Scientist: How does an antibody grip a surface where leucines on strands lie among acidic side chains and polar loops? That is the problem at this site on a Nudix hydrolase domain from Desulfoluna.

The target is: MIISLNIAKAVITDGQNILMLMKEYDNGHTLYTLPGGRQKAGETLEEAVVREVHEEVAATVNVLGLLGVYEHSHPARKDPEITQHHVEFAFLCELNEPYDPVMGHTPDPHQVSVEWVSRQSLQKLTLHPEELEGFLKAFKLPDPPVYLGHIS

The starting Fv is: VH: QVQLVESGPALVKPTQTLTLTCSFSGFSLDDDLLSISWIRQPPGKALEWLALIFSFDGKFYSSSLKTRLTISKDTSKSQVVLTMTNMDPVDTATYYCARKRSGGRTGGLGFDLWGRGTLVTVSS VL: QPVLTQPPSASGTPGQRVTISCSGSSSNIGRNGVSWYQQVPGTAPKLLIYGNKYRPSGVPDRFSGSKSATSASLAISGLQSEDEADYYCAARDSSSTITWVFGGGTKLTVL

The two are predicted to dock like this:
């Protein structure tokens, strides 16, 4: 069985650094990923990313626009007969105020820290998904914008 | 030194197209998440935001003027250009370019650097 | 008319505390950071406050900002004659497309 999930992710950057979550698993493996999570019923994707950033990294952001969409699938952790298909929407976000990295009150599972990661050094890290390296080194905001938000 | 300098015609006739150039030095659009905005001020009146362009190519326009405005950048020349069509005497104003840096490790959001402005008079 | 509403004028005497208000809506001040600008006549605006309450380097701590719901306030304590200027609030507006809006400005007179 396949379950599809909309995931809102935040690219929070000062141009040279990306704010990332570092996760550590029981086997000692670590990886870096973007802040974000599942869209809840009744939310727009923009609302979801703002909420998830606040929950995971205790920051308030403005959404500047959709950078891209990527998809991946994996077996569900608790039931390997279920495939979770993630459609991930990556938004460029800016911080509303000066920010020192800190864990939010509702961190992502396995989240150990929040870190500024050099955009030029992404190849030295284990990224999830690994395709983030190319994406984060080369993104641009579309013109005209492709995400129109809630319409009607 | 870090600065913005506006250039363009001081006098424009009604219906003509205005082209303004913002030349910047001491920083690069490629190295930081930032935007350059155009903001105008009619004599004795309030500031009015017109348009911006981000270092990552996003463009945004005033809702009331968007059909008359085009903003572009030339990173190799360290310039941002505003074009405004169908000029009218009510468009007489000082036109400023201003930089806004996005938040991050180093800080905050606001128009932290302004040019000195250039007066554009629209008359027949 | 400006989307953000400010009183057209304010006044105080040297040493006093003066506040300037900025009224907006849920689509601007309600969800976005507020910035404040000082404009001395004949000059370009200068950033005083960003992110509701933070001061850039070089701005005296007698300037302070705050925000509550859809309104913002600039306070100037220990008022000085050189504070005589126009003051503008600004915020991003997110109602449909991304724009920035300024208040109508407040002329501060130091008596």
């Amino acid at each position: 069985m396949i379950i599809s999930l909309n995931i809102a992710k935040a690219v929070i950057t000062d141009g040279q650094n990306i704010l990332m979550l570092m996760k550590e698993y029981d086997n000692g493996h670590t990886l870096y990923t973007l802040p974000g999570g599942r869209q809840k019923a009744g939310e727009t994707l923009e609302e979801a990313v703002v909420r998830e950033v606040h929950e995971e990294v205790a920051a308030t952001v403005n959404v500047l626009g959709l950078l891209g969409v990527y998809e991946h699938s994996h077996p569900a952790r608790k039931d390997p007969e279920i495939t979770q298909h993630h459609v991930e929407f990556a938004f460029l976000c800016e911080l509303n105020e000066p920010y020192d990295p800190v864990m939010g009150h509702t961190p992502d599972p396995h989240q150990v820290s929040v870190e500024w990661v050099s955009r030029q050094s992404l190849q030295k890290l284990t990224l999830h998904p690994e395709e983030l390296e190319g994406f984060l080194k080369a993104f641009k905001l579309p013109d005209p914008p492709v995400y129109l938000g809630h319409i009607s | 030194q870090v600065q913005l300098v506006e250039s363009g015609p001081a006098l424009v006739k009604p219906t003509q197209t205005l082209t303004l150039t913002c030349s910047f030095s001491g920083f690069s659009l490629d190295d930081d998440l930032l935007s350059i905005s155009w903001i105008r001020q009619p004599p004795g009146k309030a500031l009015e935001w017109l348009a911006l362009i981000f270092s990552f190519d996003g463009k945004f326009y005033s809702s009331s003027l968007k059909t008359r405005l085009t903003i572009s950048k030339d990173t190799s020349k360290s310039q941002v250009v505003l074009t405004m069509t169908n000029m009218d005497p009510v468009d007489t104003a000082t036109y400023y370019c201003a930089r806004k840096r996005s938040g991050g490790r180093t800080g905050g959001l606001g128009f932290d650097l302004w040019g000195r402005g250039t007066l554009v008079t629209v008359s027949s | 008319q400006p989307v953000l509403t400010q009183p057209p004028s304010a006044s105080g005497t040297p040493g006093q505390r003066v506040t300037i208000s900025c009224s907006g809506s849920s689509s601007n001040i309600g969800r976005n950071g507020v910035s404040w600008y000082q404009q001395v006549p004949g000059t370009a605006p200068k950033l005083l406050i960003y992110g509701n309450k933070y001061r850039p380097s070089g701005v005296p701590d007698r300037f302070s900002g705050s925000k509550s719901a859809t309104s913002a306030s600039l306070a100037i304590s220990g008022l000085q004659s050189e504070d005589e200027a126009d003051y503008y609030c600004a915020a991003r507006d997110s109602s449909s497309t991304i724009t920035w809006v300024f208040g109508g400005g407040t002329k501060l007179t130091v008596l």

Colleague: It has to cover the greasy groups while leaving the polar ones a partner or access to water. Every structure and effect on binding here is computed rather than measured. HC and LC mark the antibody's heavy and light chains, and residues without either label are the target's. Numbering is sequential along each chain.

Scientist: Is the HC G107Y version, in CDR-H3, a better binder than the start?

Colleague: No, it is predicted to be poorer. The glycine only grazes target P98, and with tyrosine the antibody has no reliable placement. The loop may lack room for a ring, or need glycine's flexibility.

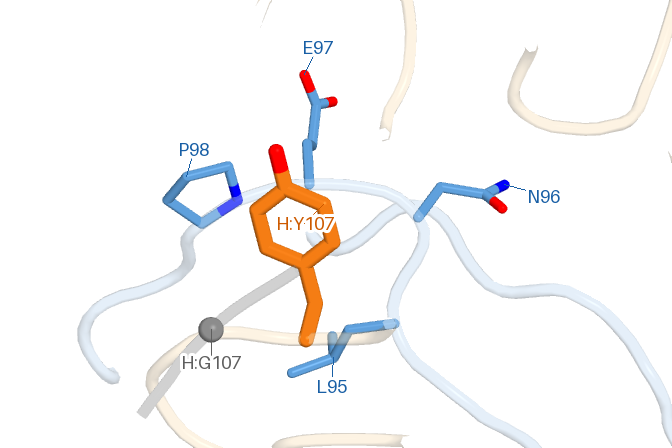
HC G107Y is shown near target N96, E97 and P98, with the old side chain gray, the new one orange and the target blue. The close-ups each come from a single predicted structure, whose polar contacts are dashed; a bond that most other predictions lack is treated as absent in the text.

Scientist: Would you expect LC G51I, in CDR-L2, to help engage the target?

Colleague: No, it should hinder engagement. This glycine lies lightly against target N96 and E97, and the variant's arrangement is uncertain. A branched hydrocarbon plausibly suits those polar neighbours poorly. The starting design stays.

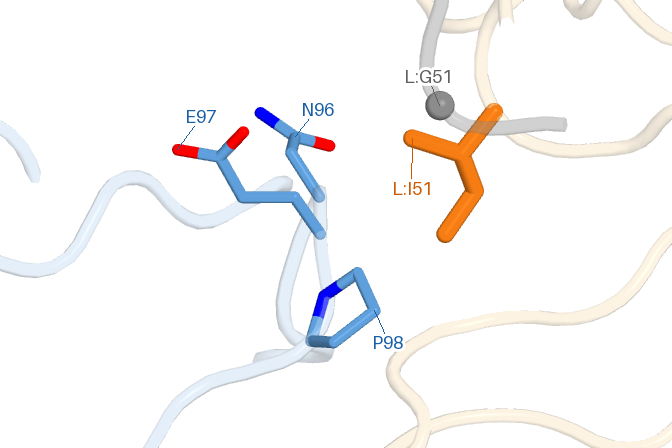
LC G51I is shown beside target N96, E97 and P98.

Scientist: True or false: HC D31T, in CDR-H1, would outperform the start.

Colleague: True, it is predicted to, and it becomes the best design so far. The aspartate's backbone hydrogen bond with target Q16 gives way to faint contact with G15 and Q16, while HC D32 picks up a hydrogen bond to Q16. LC Y54 loses its bond to E97. Removing a charge from a run of aspartates may help the neighbour settle.

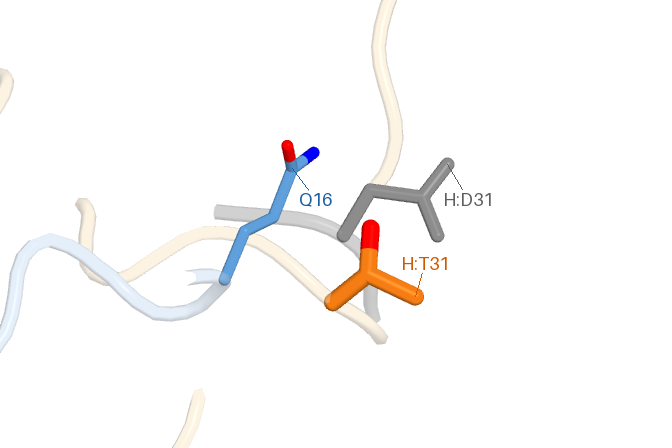
HC D31T is shown with target Q16.

Scientist: Does combining HC F54I in CDR-H2, HC L109P in CDR-H3 and LC Y54F in CDR-L2 make a better binder than that?

Colleague: No, predicted binding is far poorer, so none is kept. Beforehand, HC F54 rests on target L64, HC L109 on L95 and N96, and LC Y54 on P98. Afterwards no dependable complex emerges. Losing a ring or constraining the loop with proline could hurt, but the effects cannot be separated.

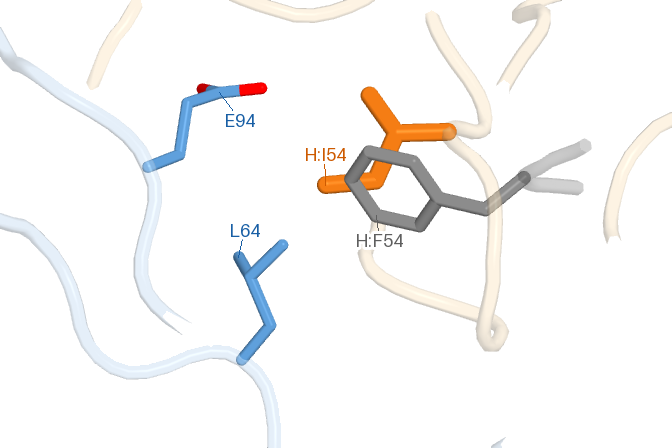
HC F54I is shown near target L64 and E94.

Scientist: Would you expect HC S102T, in CDR-H3, to help?

Colleague: No, modelled engagement seems unaffected, and serine stays. Its hydrogen bond to target E94 is replaced by threonine's glancing contacts with T13, D14, L64 and E94. Either these compensate, or the bond contributes little.

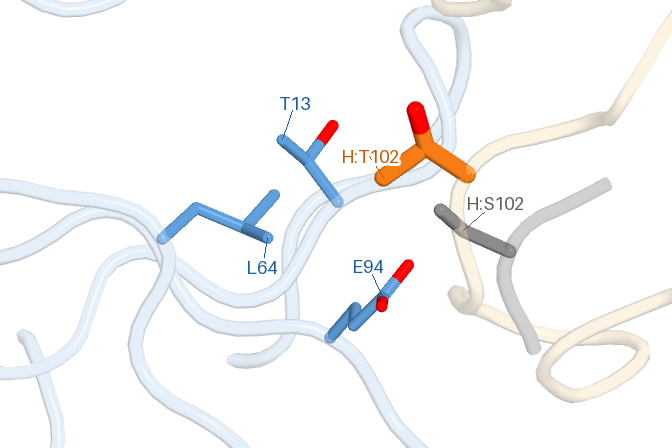
HC S102T is shown among target T13, L64 and E94.

Scientist: True or false: HC D57T, in CDR-H2, would outperform the best design so far.

Colleague: False, it is expected to underperform badly. The aspartate forms a salt bridge with target K140, and neutral threonine leaves the docking unresolved. That suggests a negative charge is useful near this lysine, and the aspartate is retained.

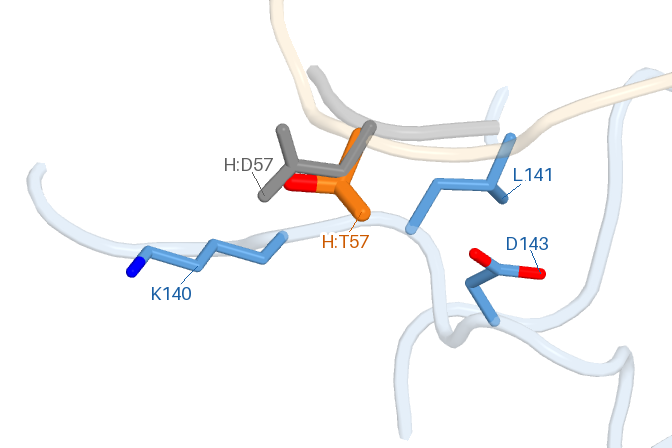
HC D57T is shown beside target K140, L141 and D143.

Scientist: Is the HC L33I version, in CDR-H1, a better binder?

Colleague: No, it is computed to be poorer, and is dropped. Leucine lies against target T13 and D14, with a hydrogen bond between its backbone and that of D14. The variant cannot be placed with confidence. Isoleucine is similarly greasy but branches nearer the backbone, which may disturb that close approach.

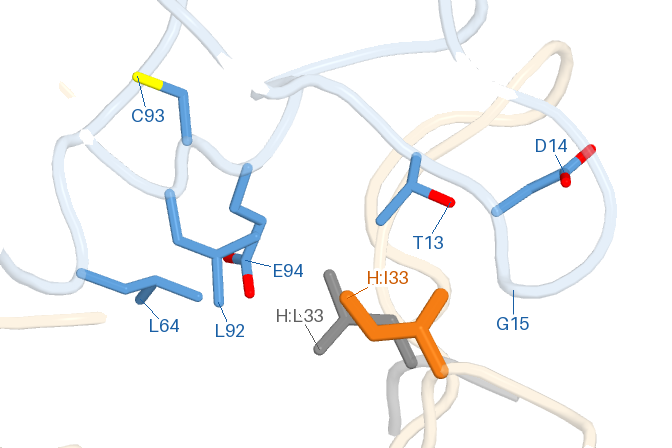
HC L33I is shown with target T13, D14, L64 and L92.

Scientist: Should LC N32S, in CDR-L1, help engagement?

Colleague: Yes, it is predicted to help, and it joins HC D31T. Asparagine and serine both merely brush target N62 and N96, so local contacts don't explain the gain. Elsewhere, HC D57 now also nestles against K140.

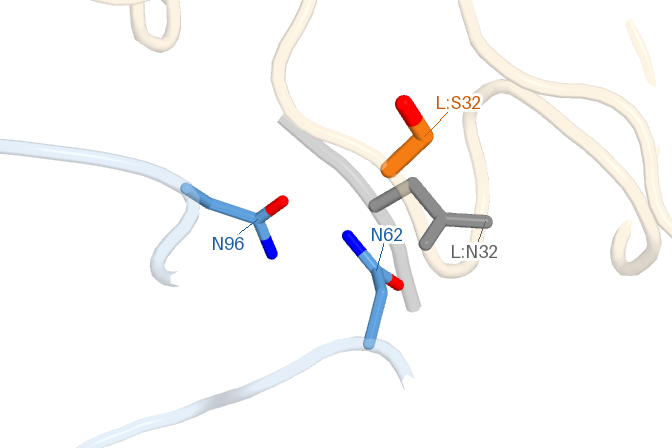
LC N32S is shown near target N62 and N96.

Scientist: True or false: HC G103R and HC G107W in CDR-H3, with LC R31K in CDR-L1, would beat that design.

Colleague: False, the prediction is far worse, and all are discarded. The original contacts are slight: HC G103 with target T13, D14, L95 and E97, HC G107 with P98, and LC R31 with E46, N62 and N96. The variant finds no convincing fit. Crowding at the glycines would agree with HC G107Y, though no mutation is isolated here.

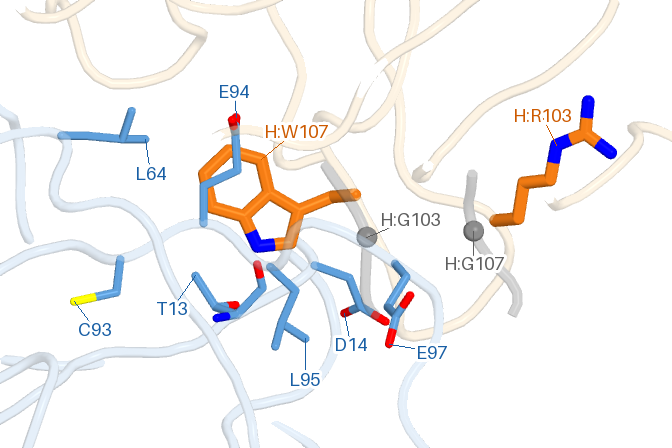
HC G107W and HC G103R are laid onto the earlier design's pose, near target T13, D14, L95 and E97.

Scientist: Is the HC G104W version, also in CDR-H3, a better binder?

Colleague: No, it is predicted to bind less well, so glycine remains. Tryptophan gains packing against target D14 and W116, but glycine's backbone hydrogen bond with Y99 disappears. HC L33 also reaches L64, while HC D57 loses its packing on K140. The added surface apparently fails to repay what is lost.

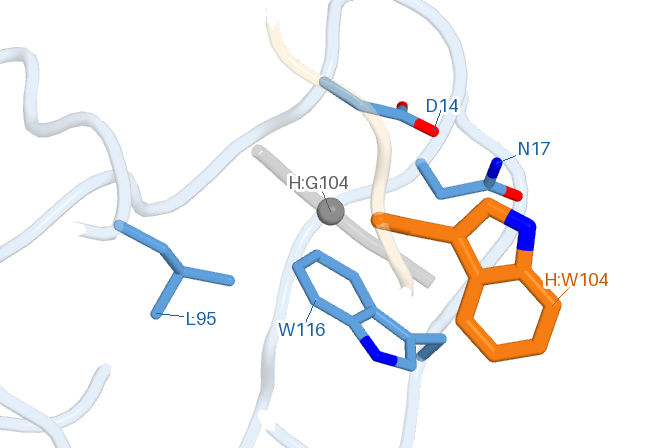
HC G104W is shown with target D14, N17, L95 and W116.

Scientist: Would you expect HC R101D, a charge reversal in that loop, to help?

Colleague: No, predicted engagement is about the same, and arginine stays. Neither residue holds a steady contact with the target. HC R105 gains a salt bridge to D14 and LC R31 a backbone hydrogen bond to N62, while HC D57 stops packing against K140. These shifts may offset each other.

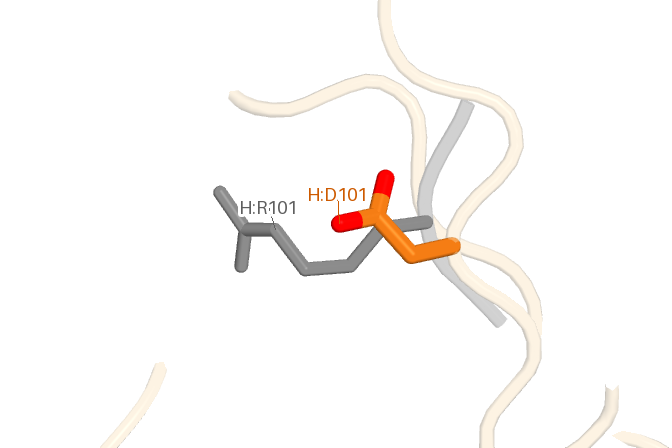
HC R101D is shown with no target residue close enough to draw.

Scientist: True or false: HC F56G in CDR-H2, LC Y50L in the framework and LC K53I in CDR-L2 would together outperform the best design so far.

Colleague: False, they are predicted to fall far short, and none carries forward. HC F56 sits against target G15, R119 and F139 and makes a backbone hydrogen bond with L141. LC Y50 covers P98, while LC K53 has no lasting contact. The variant has no trustworthy pose. Losing the aromatic rings is a plausible cause, but the blame cannot be divided.

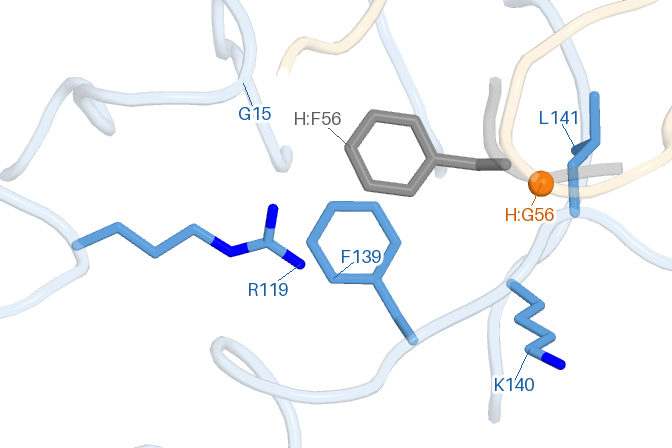
HC F56G is shown near target G15, R119, F139 and L141.

Scientist: Is a version with HC L33F in CDR-H1, HC T106K in CDR-H3 and LC R31T in CDR-L1 a better binder?

Colleague: Yes, it is predicted to be better, and all are kept. HC F33 preserves leucine's contacts with target T13 and D14 and extends to L64 and L92, natural partners for a nonpolar ring. LC T31 replaces arginine's faint contacts with backbone hydrogen bonds to N62 and N96. HC position 106 has no steady contact either way. No single mutation can take the credit.

Meanwhile, HC F56 gains packing on L92, and HC D57 loses its salt bridge to K140. That bridge therefore seems dispensable here, and may not be the whole explanation for HC D57T.

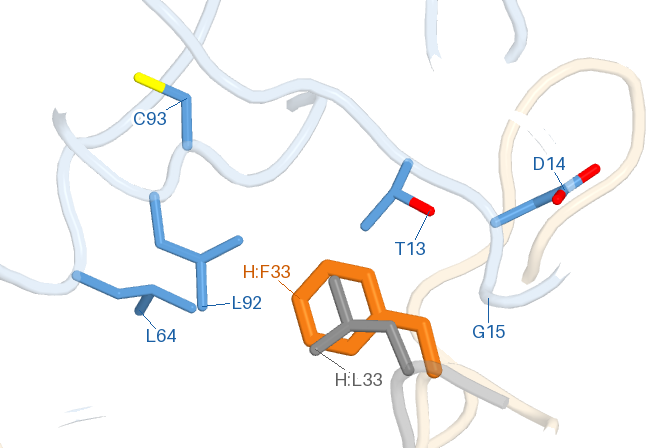
HC L33F is shown among target T13, D14, L64 and L92.

Scientist: Would you expect HC F54W, in CDR-H2, to help this design?

Colleague: No, it is expected to hinder engagement severely. Tryptophan still meets target L64 and adds E94, but HC S102 loses its packing on E94 and LC T31 its backbone hydrogen bond to N62. The larger ring may push other parts of the interface out of position.

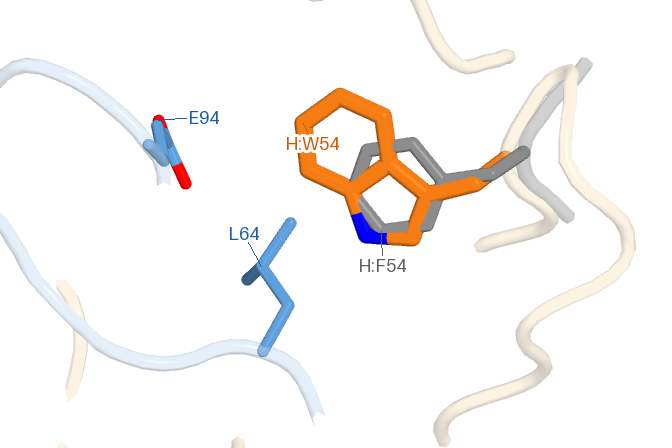
HC F54W is shown beside target L64 and E94.

Scientist: Which design is best overall?

Colleague: The one carrying HC D31T, HC L33F, HC T106K, LC R31T and LC N32S. Its predicted binding is far better than the start's, though the modelled interface is only moderately confident.

Its sequence is: VH: QVQLVESGPALVKPTQTLTLTCSFSGFSLDTDFLSISWIRQPPGKALEWLALIFSFDGKFYSSSLKTRLTISKDTSKSQVVLTMTNMDPVDTATYYCARKRSGGRKGGLGFDLWGRGTLVTVSS VL: QPVLTQPPSASGTPGQRVTISCSGSSSNIGTSGVSWYQQVPGTAPKLLIYGNKYRPSGVPDRFSGSKSATSASLAISGLQSEDEADYYCAARDSSSTITWVFGGGTKLTVL

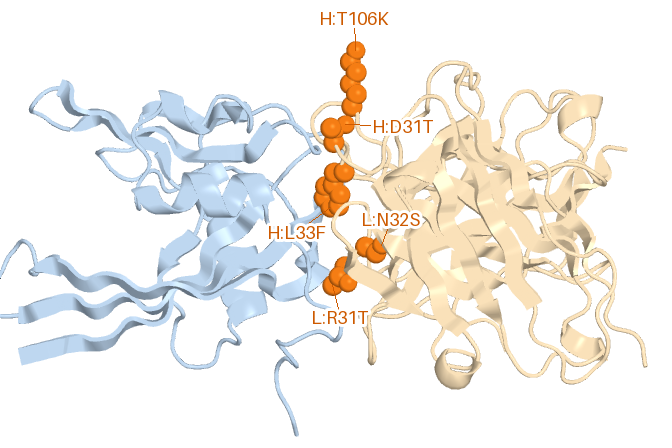
The final complex is shown with the target pale blue, the binder pale orange and side chains that differ from the start as orange spheres.

Scientist: What does this target want from a binder?

Colleague: The predictions favor a fitted hydrophobic centre. HC F33, HC F54, LC I98 and LC W100 gather on target L64, while HC F33 and HC F56 cover L92. Nearby, HC L109 lies along E94 to N96, and the rings of LC Y50 and LC Y54 meet P98.

Around that centre they favor complementary charges: HC K100 with E94, HC K59 with D143, HC R105 with D100, and HC D57 beside K140. Backbone hydrogen bonds hold D14, L141, N62 and N96. Small polar residues suit HC 31 and LC 32, and HC 102 accepts serine or threonine.

They disfavor bulky replacements for the glycines at HC 104, HC 107 and LC 51, along with isoleucine at HC 33, threonine at HC 57 and tryptophan at HC 54. Extra bulk looks most promising where it reaches the target's leucines and leaves the surrounding backbone hydrogen bonds intact.